# Substitutions in a minibinder against an antibiotic biosynthesis monooxygenase

The surface this binder covers combines helices, an adjoining loop and part of a β-sheet, and it offers both hydrophobic patches and charged side chains. It belongs to an antibiotic biosynthesis monooxygenase from an Alphaproteobacteria bacterium. The binder is a helical miniprotein of 91 residues.

Target sequence: MPKIIEKGTPMSQVMIVVEFETKPEHRSQFIDLMREHAERSRRDDGCLQFDLMLPKDDDKHVFLVEKWRDQEALEAHAKGPMPGNTYKDWIVGRKVARGAPAD

Starting binder sequence: SIIAALEARLARYKRDKAKTTRKYKRYDRRYKKAARKIKRAGGGASKADRELLRQLNKDLGSLNWYIGTLQDEIEEIERRLKRERAEAARQ

Here is the predicted structure of the unmutated complex.
């Protein structure tokens, strides 16, 4: 039997945009790390999109654009292997936006 | 109800965050101890000591990412609860 979201939840997908501000001297190291992270993350069950986005007119920020089948897939991803803790020294900060697809 | 479901999830995430934060602190103390030992060795650090530091860095990374994810989820649920409770109060 197919697994159905009970009570007719109309949308299960989760979209996430993560914005990192990089330190100038560590930007290329951080981009390389995030490229590897994106490649691994795309193989996780329920990953529908995991893109590294580099702004064309901005040399400070790096974005991750993510879409997950459901909250459970996102939680499983979050509990899985992640980049080592050294990355924290390469960034100034992190912001997150999350939601559901409009369509 | 949506509110009850969100409250249950919020409680679970807060518990997981607290547990993961305690583990992070334990591993961070071990990492700092290993790092000081390697620094004092000046290039003479054993292969075992270097591998321990590398493994602790990986473990700390995974713990930190999960803590961050849980904090993001907590903040989002809190915003949703504020909206849902306000809507319910208008009913």
């Amino acid at each position: 039997m197919p697994k159905i979201i009970e009570k007719g939840t109309p949308m299960s997908q989760v979209m996430i945009v993560v914005e990192f501000e990089t330190k100038p001297e560590h930007r290329s190291q951080f981009i390389d790390l995030m490229r590897e992270h994106a490649e691994r993350s795309r193989r996780d069950d329920g990953c529908l999109q995991f893109d590294l986005m580099l702004p064309k007119d901005d040399d400070k920020h790096v974005f991750l654009v993510e879409k997950w089948r459901d909250q459970e897939a996102l939680e499983a991803h979050a509990k899985g292997p992640m980049p080592g803790n050294t990355y924290k020294d390469w960034i100034v900060g992190r912001k997150v936006a999350r939601g559901a697809p409009a369509d | 109800s949506i509110i009850a479901a969100l409250e249950a999830r919020l409680a679970r995430y807060k518990r997981d965050k607290a547990k993961t934060t305690r583990k992070y602190k334990r591993y961070d103390r071990r990492y700092k101890k290993a790092a000081r030992k390697i620094k004092r060795a000046g290039g003479g650090a054993s292969k075992a000591d270097r591998e321990l530091l590398r493994q602790l860095n990986k473990d700390l990374g995974s713990l930190n990412w999960y803590i961050g994810t849980l904090q993001d989820e907590i903040e989002e649920i809190e915003r949703r609860l504020k909206r849902e409770r306000a809507e319910a109060a208008r009913q």

All structures and outcomes described here come from model predictions, not from experiments.

The binder's second helix makes most of the starting contacts. It runs from target G84 and N85, past M82, Y87 and A78, to the strand bearing R94, V96 and R98. The first helix reaches target Q71 and E75 through R12 and Y13, and target N85 and K88 through Y24.

Each variant carries one substitution in the binder and is compared with the parent sequence, meaning the best design so far. A substitution is carried forward only if its variant ranks better.

## G68W

G68W is predicted to be strongly beneficial. Glycine, in the second helix, has no side chain and only grazes target R94. Tryptophan lies against target F20, Y87, I91 and R94, and the backbone of binder G61 gains a hydrogen bond to target Y87. The broad indole ring probably fills a largely hydrophobic space that glycine leaves empty. W68 enters the parent sequence.

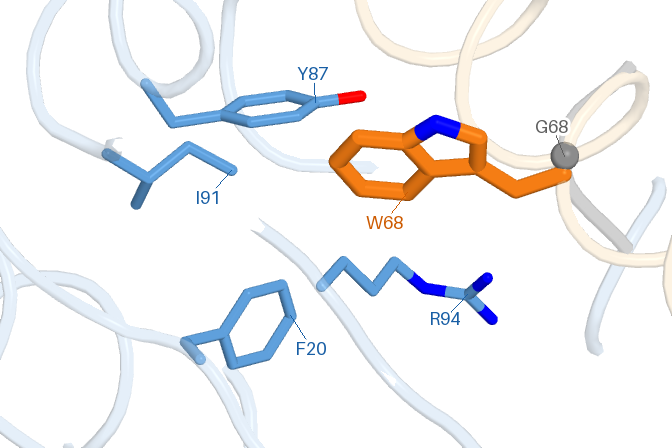
G68W with target F20, Y87, I91 and R94; the old side chain is gray, the new one orange and the target's residues blue. These views use one predicted model apiece and draw its polar contacts as dashes; the text goes by what most predictions agree on, which may be fewer bonds.

## W65Y

W65Y ranks better. In the current parent, this second-helix tryptophan rests on target M34, H37, L64, M82 and Y87. Tyrosine packs against target H37, H77, A78 and M82, hydrogen-bonds to both histidines, and makes a backbone hydrogen bond with Y87. Its hydroxyl plausibly suits a site where polar groups sit among hydrophobic ones. Binder Y24 and N57 give up some contacts, while N64 and W68 gain packing. Y65 is carried forward alongside W68.

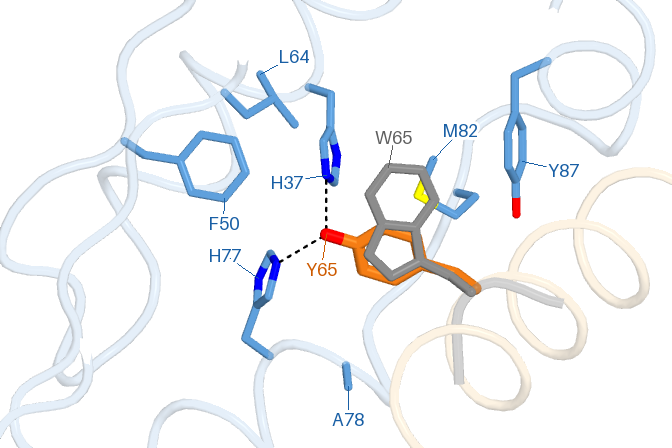
W65Y with target H37, F50, L64, H77, A78, M82 and Y87.

## K58G

K58G is expected to hurt. The second-helix lysine only skims target M82, P83 and G84, and glycine still brushes M82 and G84, so the contacts explain little. Glycine's flexibility may make the helix less stable.

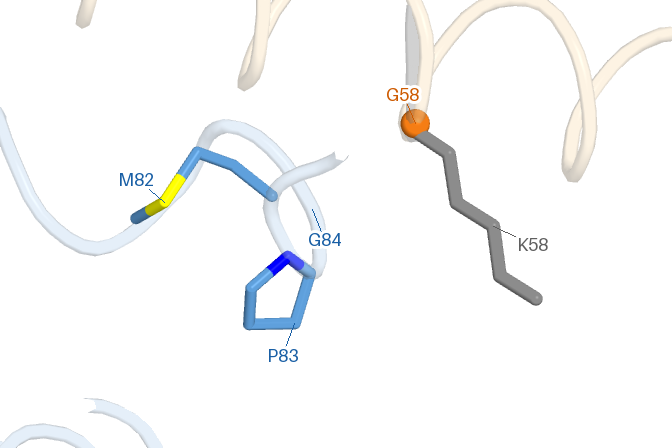
K58G beside target M82, P83 and G84.

## Y24K

Y24K ranks far worse. Tyrosine reaches from the first helix to hydrogen-bond with target N85, whereas lysine finds no lasting partner. Binder G61 and N64 also lose their hydrogen bonds to target Y87, although N64 picks one up with N85. The rigid ring may hold its polar tip in place in a way that a flexible chain cannot.

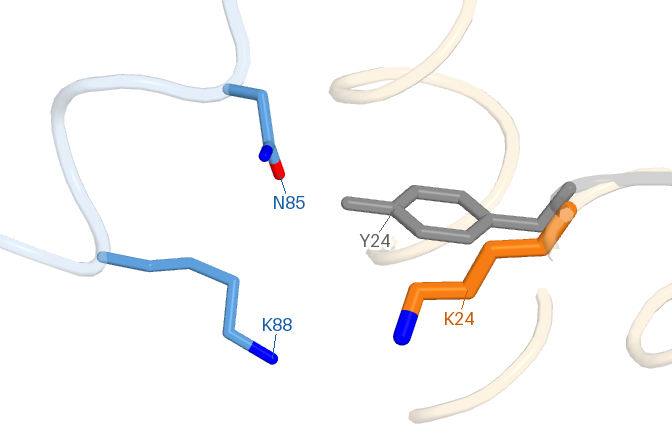
Y24K near target N85 and K88.

## Y24Q

With Y24Q, the design is much less likely to bind, by the model. Glutamine can form hydrogen bonds, yet it does not keep tyrosine's bond to target N85 or settle on another partner. Binder N64 again trades target Y87 for N85. Since a neutral side chain fares as poorly as lysine, tyrosine's reach and shape probably matter more than charge.

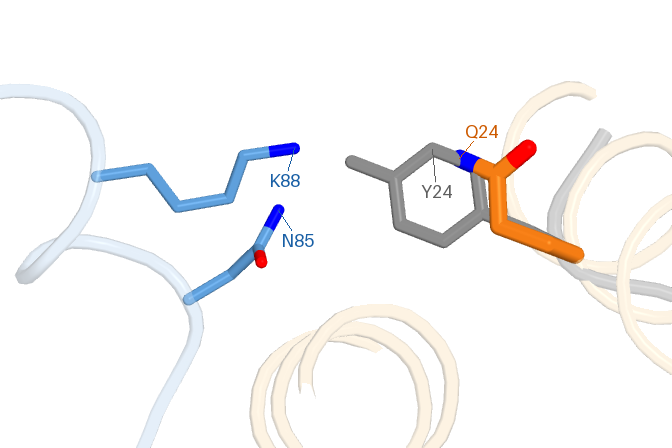
Y24Q near target N85 and K88.

## D72Y

D72Y is computed to be highly unfavorable. Aspartate, in the second helix, forms a salt bridge with target R94 and sits against V96. With tyrosine, the model cannot place the binder reliably, so there are no new contacts to interpret. Losing the negative charge beside R94 is a likely cause, though added bulk could contribute.

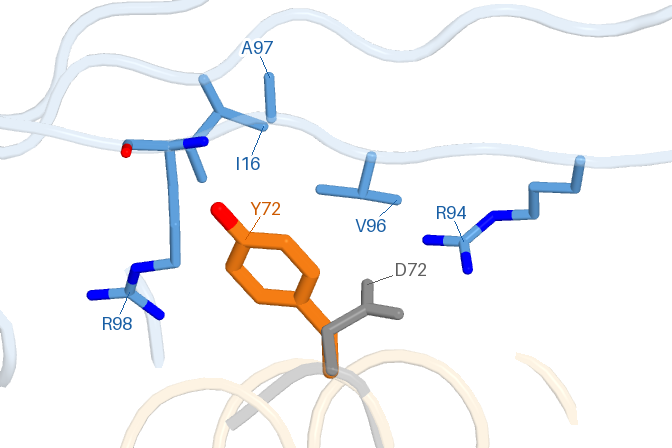
D72Y laid onto the parent's pose, with target I16, R94, V96, A97 and R98.

## D72T

D72T also ranks far below the parent. Threonine keeps the packing on target V96 but loses the salt bridge to R94, and binder G61 and N64 lose their hold on target Y87. Threonine is close to aspartate in size, which points to charge as the important property.

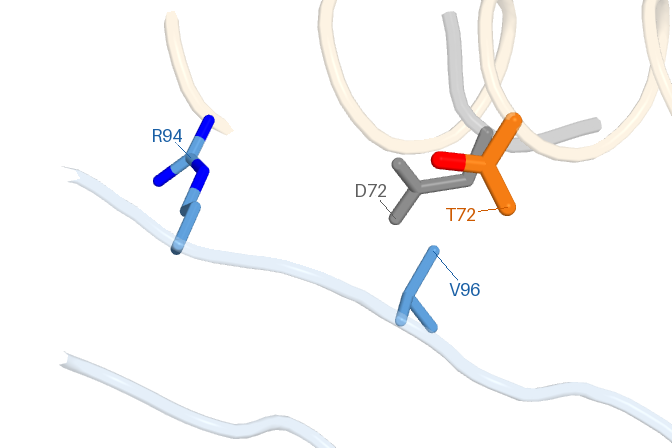
D72T with target R94 and V96.

## D72A

The model predicts D72A to be strongly deleterious, and it finds no dependable binding arrangement. Alanine is small and favors helices, so neither crowding nor a weakened helix is a likely reason. Its methyl group cannot replace the carboxylate that pairs with target R94.

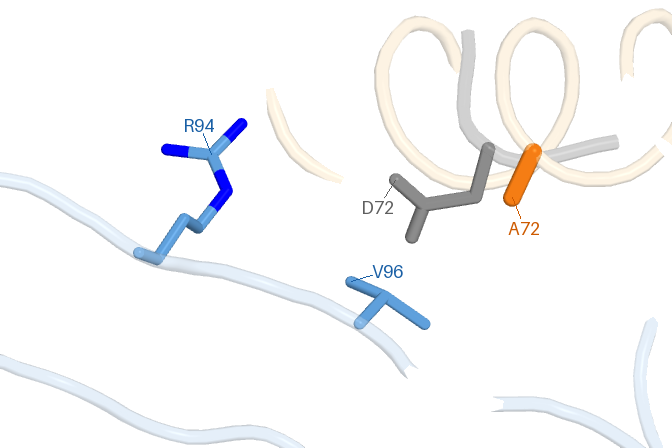
D72A with target R94 and V96.

## D72K

D72K is expected to hurt badly. The binder's position on the target becomes uncertain. Lysine removes the salt bridge and would bring a positive charge near target R94, although the neutral substitutions suggest that losing the acid is damaging enough.

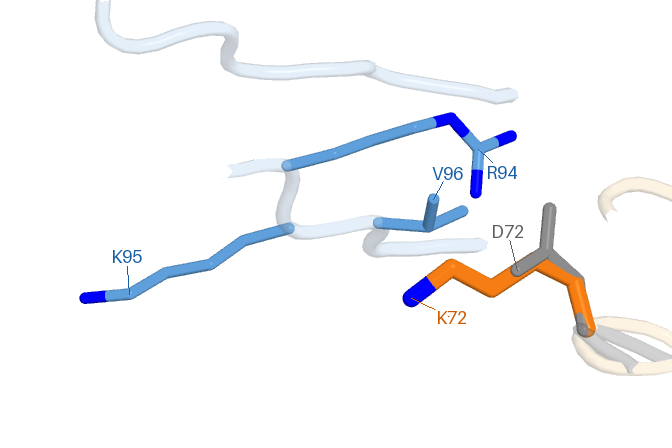
D72K laid onto the parent's pose, with target R94, K95 and V96.

## Y13H

Y13H is predicted to be neutral. The first-helix tyrosine hydrogen-bonds to target Q71 and E75 and leans on E75, while the shorter histidine makes only glancing contact with E75. Elsewhere, binder E76 gains a salt bridge to target R98, and S62 a hydrogen bond to the backbone of target G80. Either these gains compensate or the tyrosine's bonds contribute little. The parent keeps Y13.

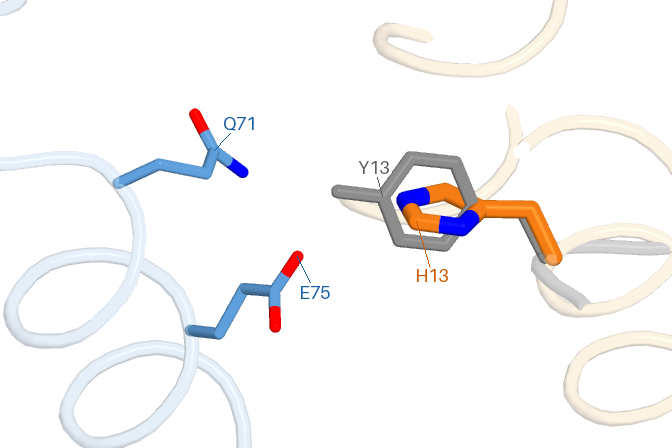
Y13H with target Q71 and E75.

## L60I

L60I ranks worse. Both side chains pack on target N85 from the second helix, but with isoleucine, binder Y24 loses its hydrogen bond to N85 and N64 loses its contacts with target Y87. Isoleucine branches closer to the backbone, and that difference in shape may displace its neighbors.

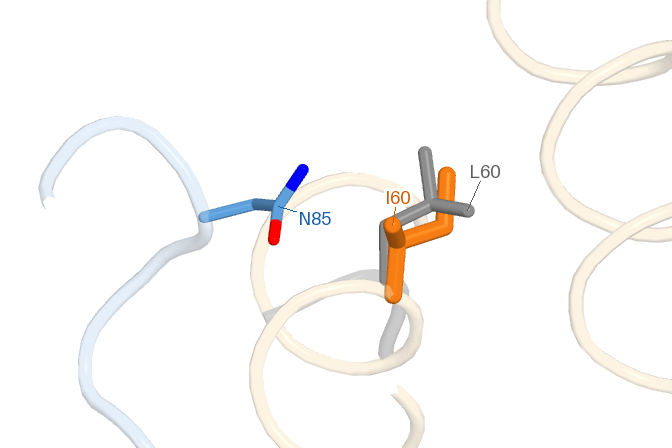
L60I with target N85.

## E73T

E73T is computed to be unfavorable. Glutamate, in the second helix, hydrogen-bonds to target Q71 and forms a salt bridge with R98. Threonine hydrogen-bonds to both but offers no charge. Binder N57 and S62 gain contacts, while Y13 loses its bond to target Q71, and N64 and Y65 lose contacts with target Y87. A neutral hydrogen bond seems an incomplete replacement for the ion pair.

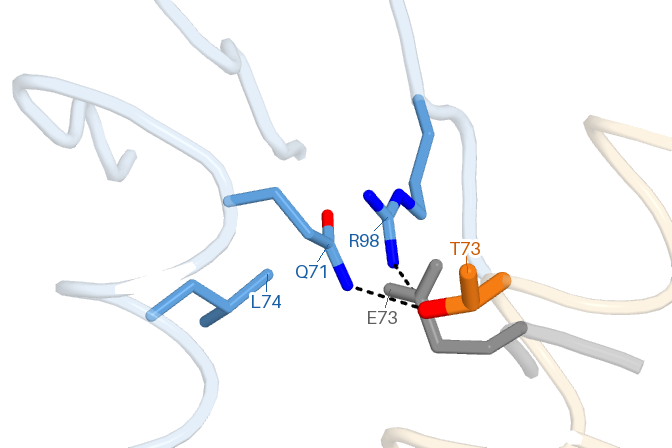
E73T with target Q71, L74 and R98.

## G61Y

G61Y ranks much worse than the parent. This second-helix glycine meets target Y87 through a backbone hydrogen bond. Tyrosine packs on target L33, H37, M82, P83, G84, N85 and Y87 and hydrogen-bonds to H37. However, binder Y24 and N57 lose hydrogen bonds to target N85, and N57 comes off G84. The ring probably pries apart a region that needs a close approach, so a longer list of contacts need not mean a better fit.

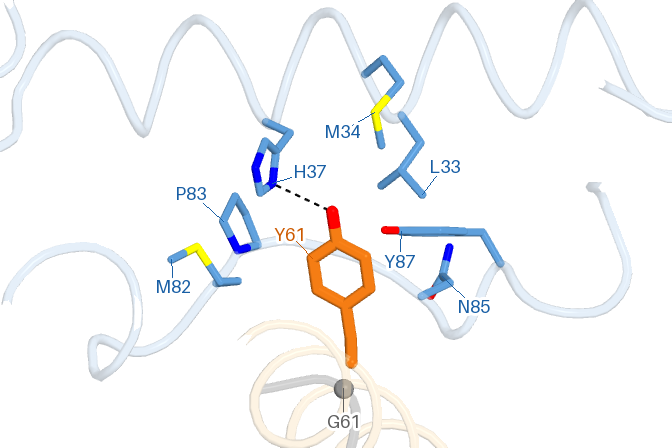
G61Y with target L33, M34, H37, M82, P83, N85 and Y87.

## K58R

K58R is predicted to be markedly deleterious. Arginine keeps the positive charge and, like lysine, only brushes target M82, P83 and G84. The contacts do not explain this result, and the helix flexibility suggested for glycine cannot account for it. Lysine is preferred over both, for reasons that remain unclear.

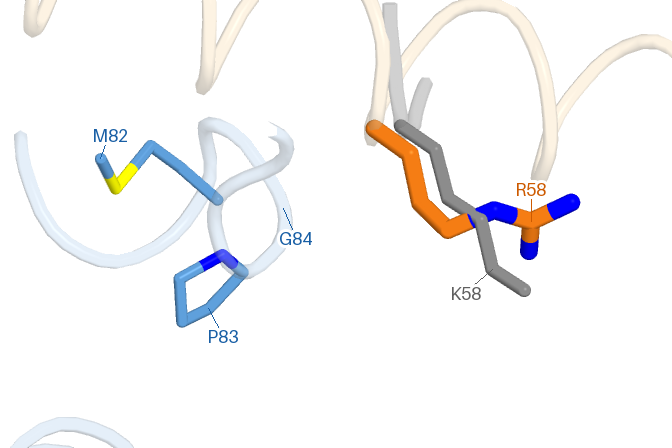
K58R beside target M82, P83 and G84.

## S62I

S62I makes binding less likely, by the model. Serine, in the second helix, hydrogen-bonds to the backbone of target M82, and isoleucine exchanges that bond for packing on target P81. Loops often expose backbone polar groups, which a small hydroxyl can satisfy and a hydrocarbon cannot. That may be the cost here.

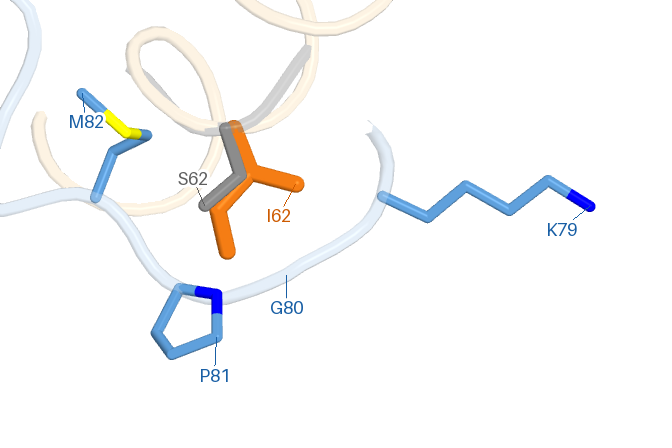
S62I with target K79, G80, P81 and M82.

## D72L

D72L is computed to be very unfavorable, and the model settles on no reliable pose. Leucine branches like aspartate and might seem a suitable neighbor for target V96, but it cannot pair with R94. Hydrophobicity appears to be no substitute for the charge.

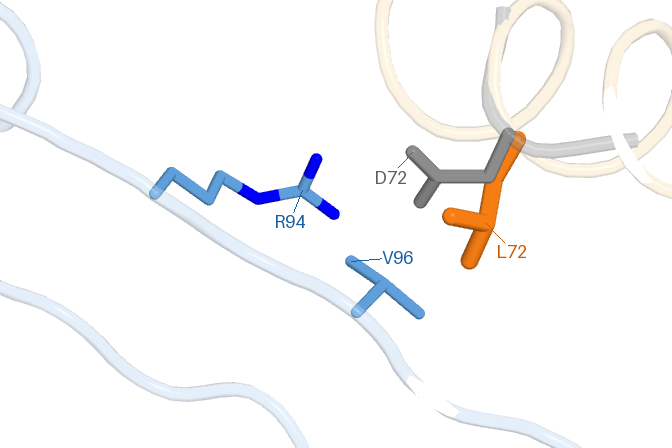
D72L laid onto the parent's pose, with target R94 and V96.

## W68F

W68F is expected to hurt. Tryptophan covers target F20, Y87, K88, I91 and R94, whereas phenylalanine merely grazes R94. Binder N64 and Y65 also lose contacts with target Y87. Together with the starting glycine, this suggests that the site needs the full span of the indole, and that aromatic character alone is insufficient.

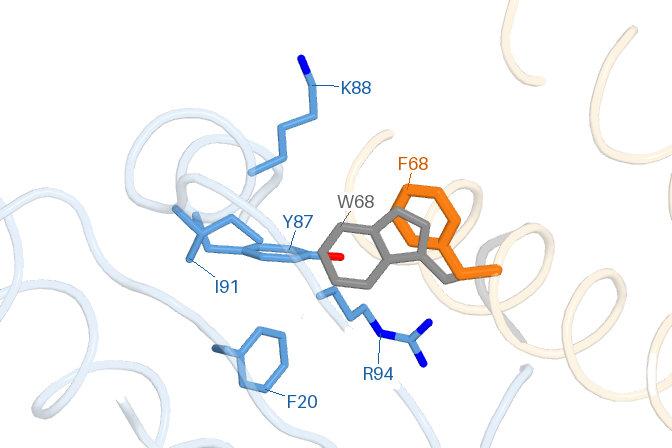
W68F with target F20, Y87, K88, I91 and R94.

## E76Y

E76Y is predicted to be beneficial. In the parent, this second-helix glutamate lies against target R98 without forming a salt bridge. Tyrosine keeps the packing and adds a hydrogen bond to R98. An aromatic face is a good partner for arginine, and with binder E73 already supplying a countercharge, another acid may be unnecessary. Y76 joins W68 and Y65 in the parent sequence.

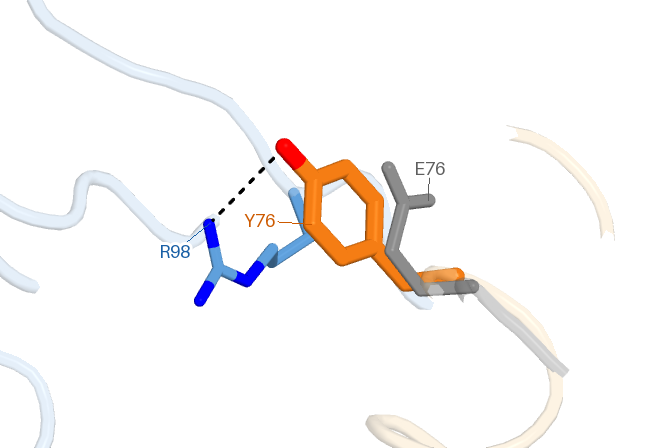
E76Y with target R98.

## D72R

D72R ranks far worse. Aspartate's salt bridge to target R94 cannot form with arginine, and the model gives no trustworthy placement of the binder. Repulsion may contribute, but the feature shared by every substitution tried here is the missing carboxylate.

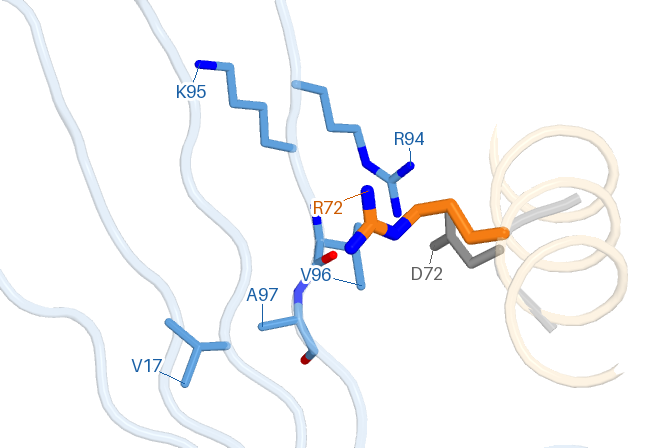
D72R laid onto the parent's pose, with target V17, R94, K95, V96 and A97.

## The final design

The best design carries G68W, W65Y and E76Y. It ranks far better than the starting sequence, and its interface is predicted with confidence.

Final binder sequence: SIIAALEARLARYKRDKAKTTRKYKRYDRRYKKAARKIKRAGGGASKADRELLRQLNKDLGSLNYYIWTLQDEIEYIERRLKRERAEAARQ

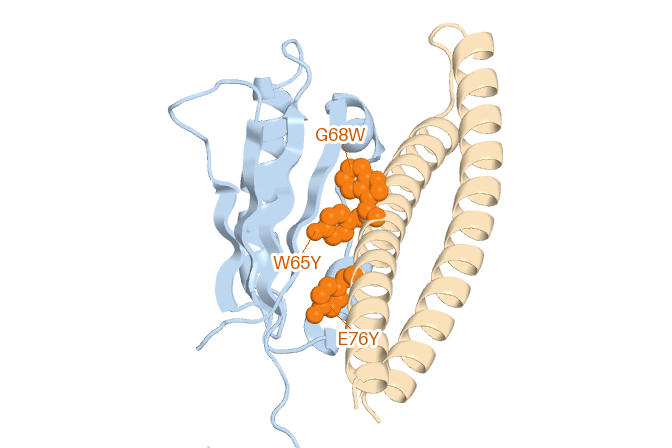
The whole final complex, with the target pale blue, the binder pale orange and the side chains that differ from the start as orange spheres.

## What this target wants from a binder

The predictions favor a helix that presents well-matched aromatic side chains. Binder position 68 prefers tryptophan, spanning target F20, Y87, K88, I91 and R94. Position 65 prefers tyrosine, which both packs against and hydrogen-bonds to target H37 and H77.

Along the target's strand, the predictions favor acids facing the arginines. Binder D72, paired with target R94, tolerates none of the small, hydrophobic, aromatic or positive replacements tried, though glutamate is untested. Binder E73 supplies the charge for target R98, and Y76 adds packing and a hydrogen bond to that same arginine.

Near target M82 to Y87, the model prefers a close fit, with binder G61 for its small size, S62 for its hydroxyl, L60 for its shape and Y24 for its reach to target N85. K58 is also favored, without a clear structural reason, while position 13 accepts histidine about as well as tyrosine.

The changes to avoid, by these predictions, are removing the acids at binder positions 72 and 73, shrinking W68, replacing Y24 with a flexible polar chain, and adding bulk at 61 or 62. Loss of packing between binder N64 and target Y87 recurs in several lower-ranking variants, so it is worth checking even when a substitution lies some distance away.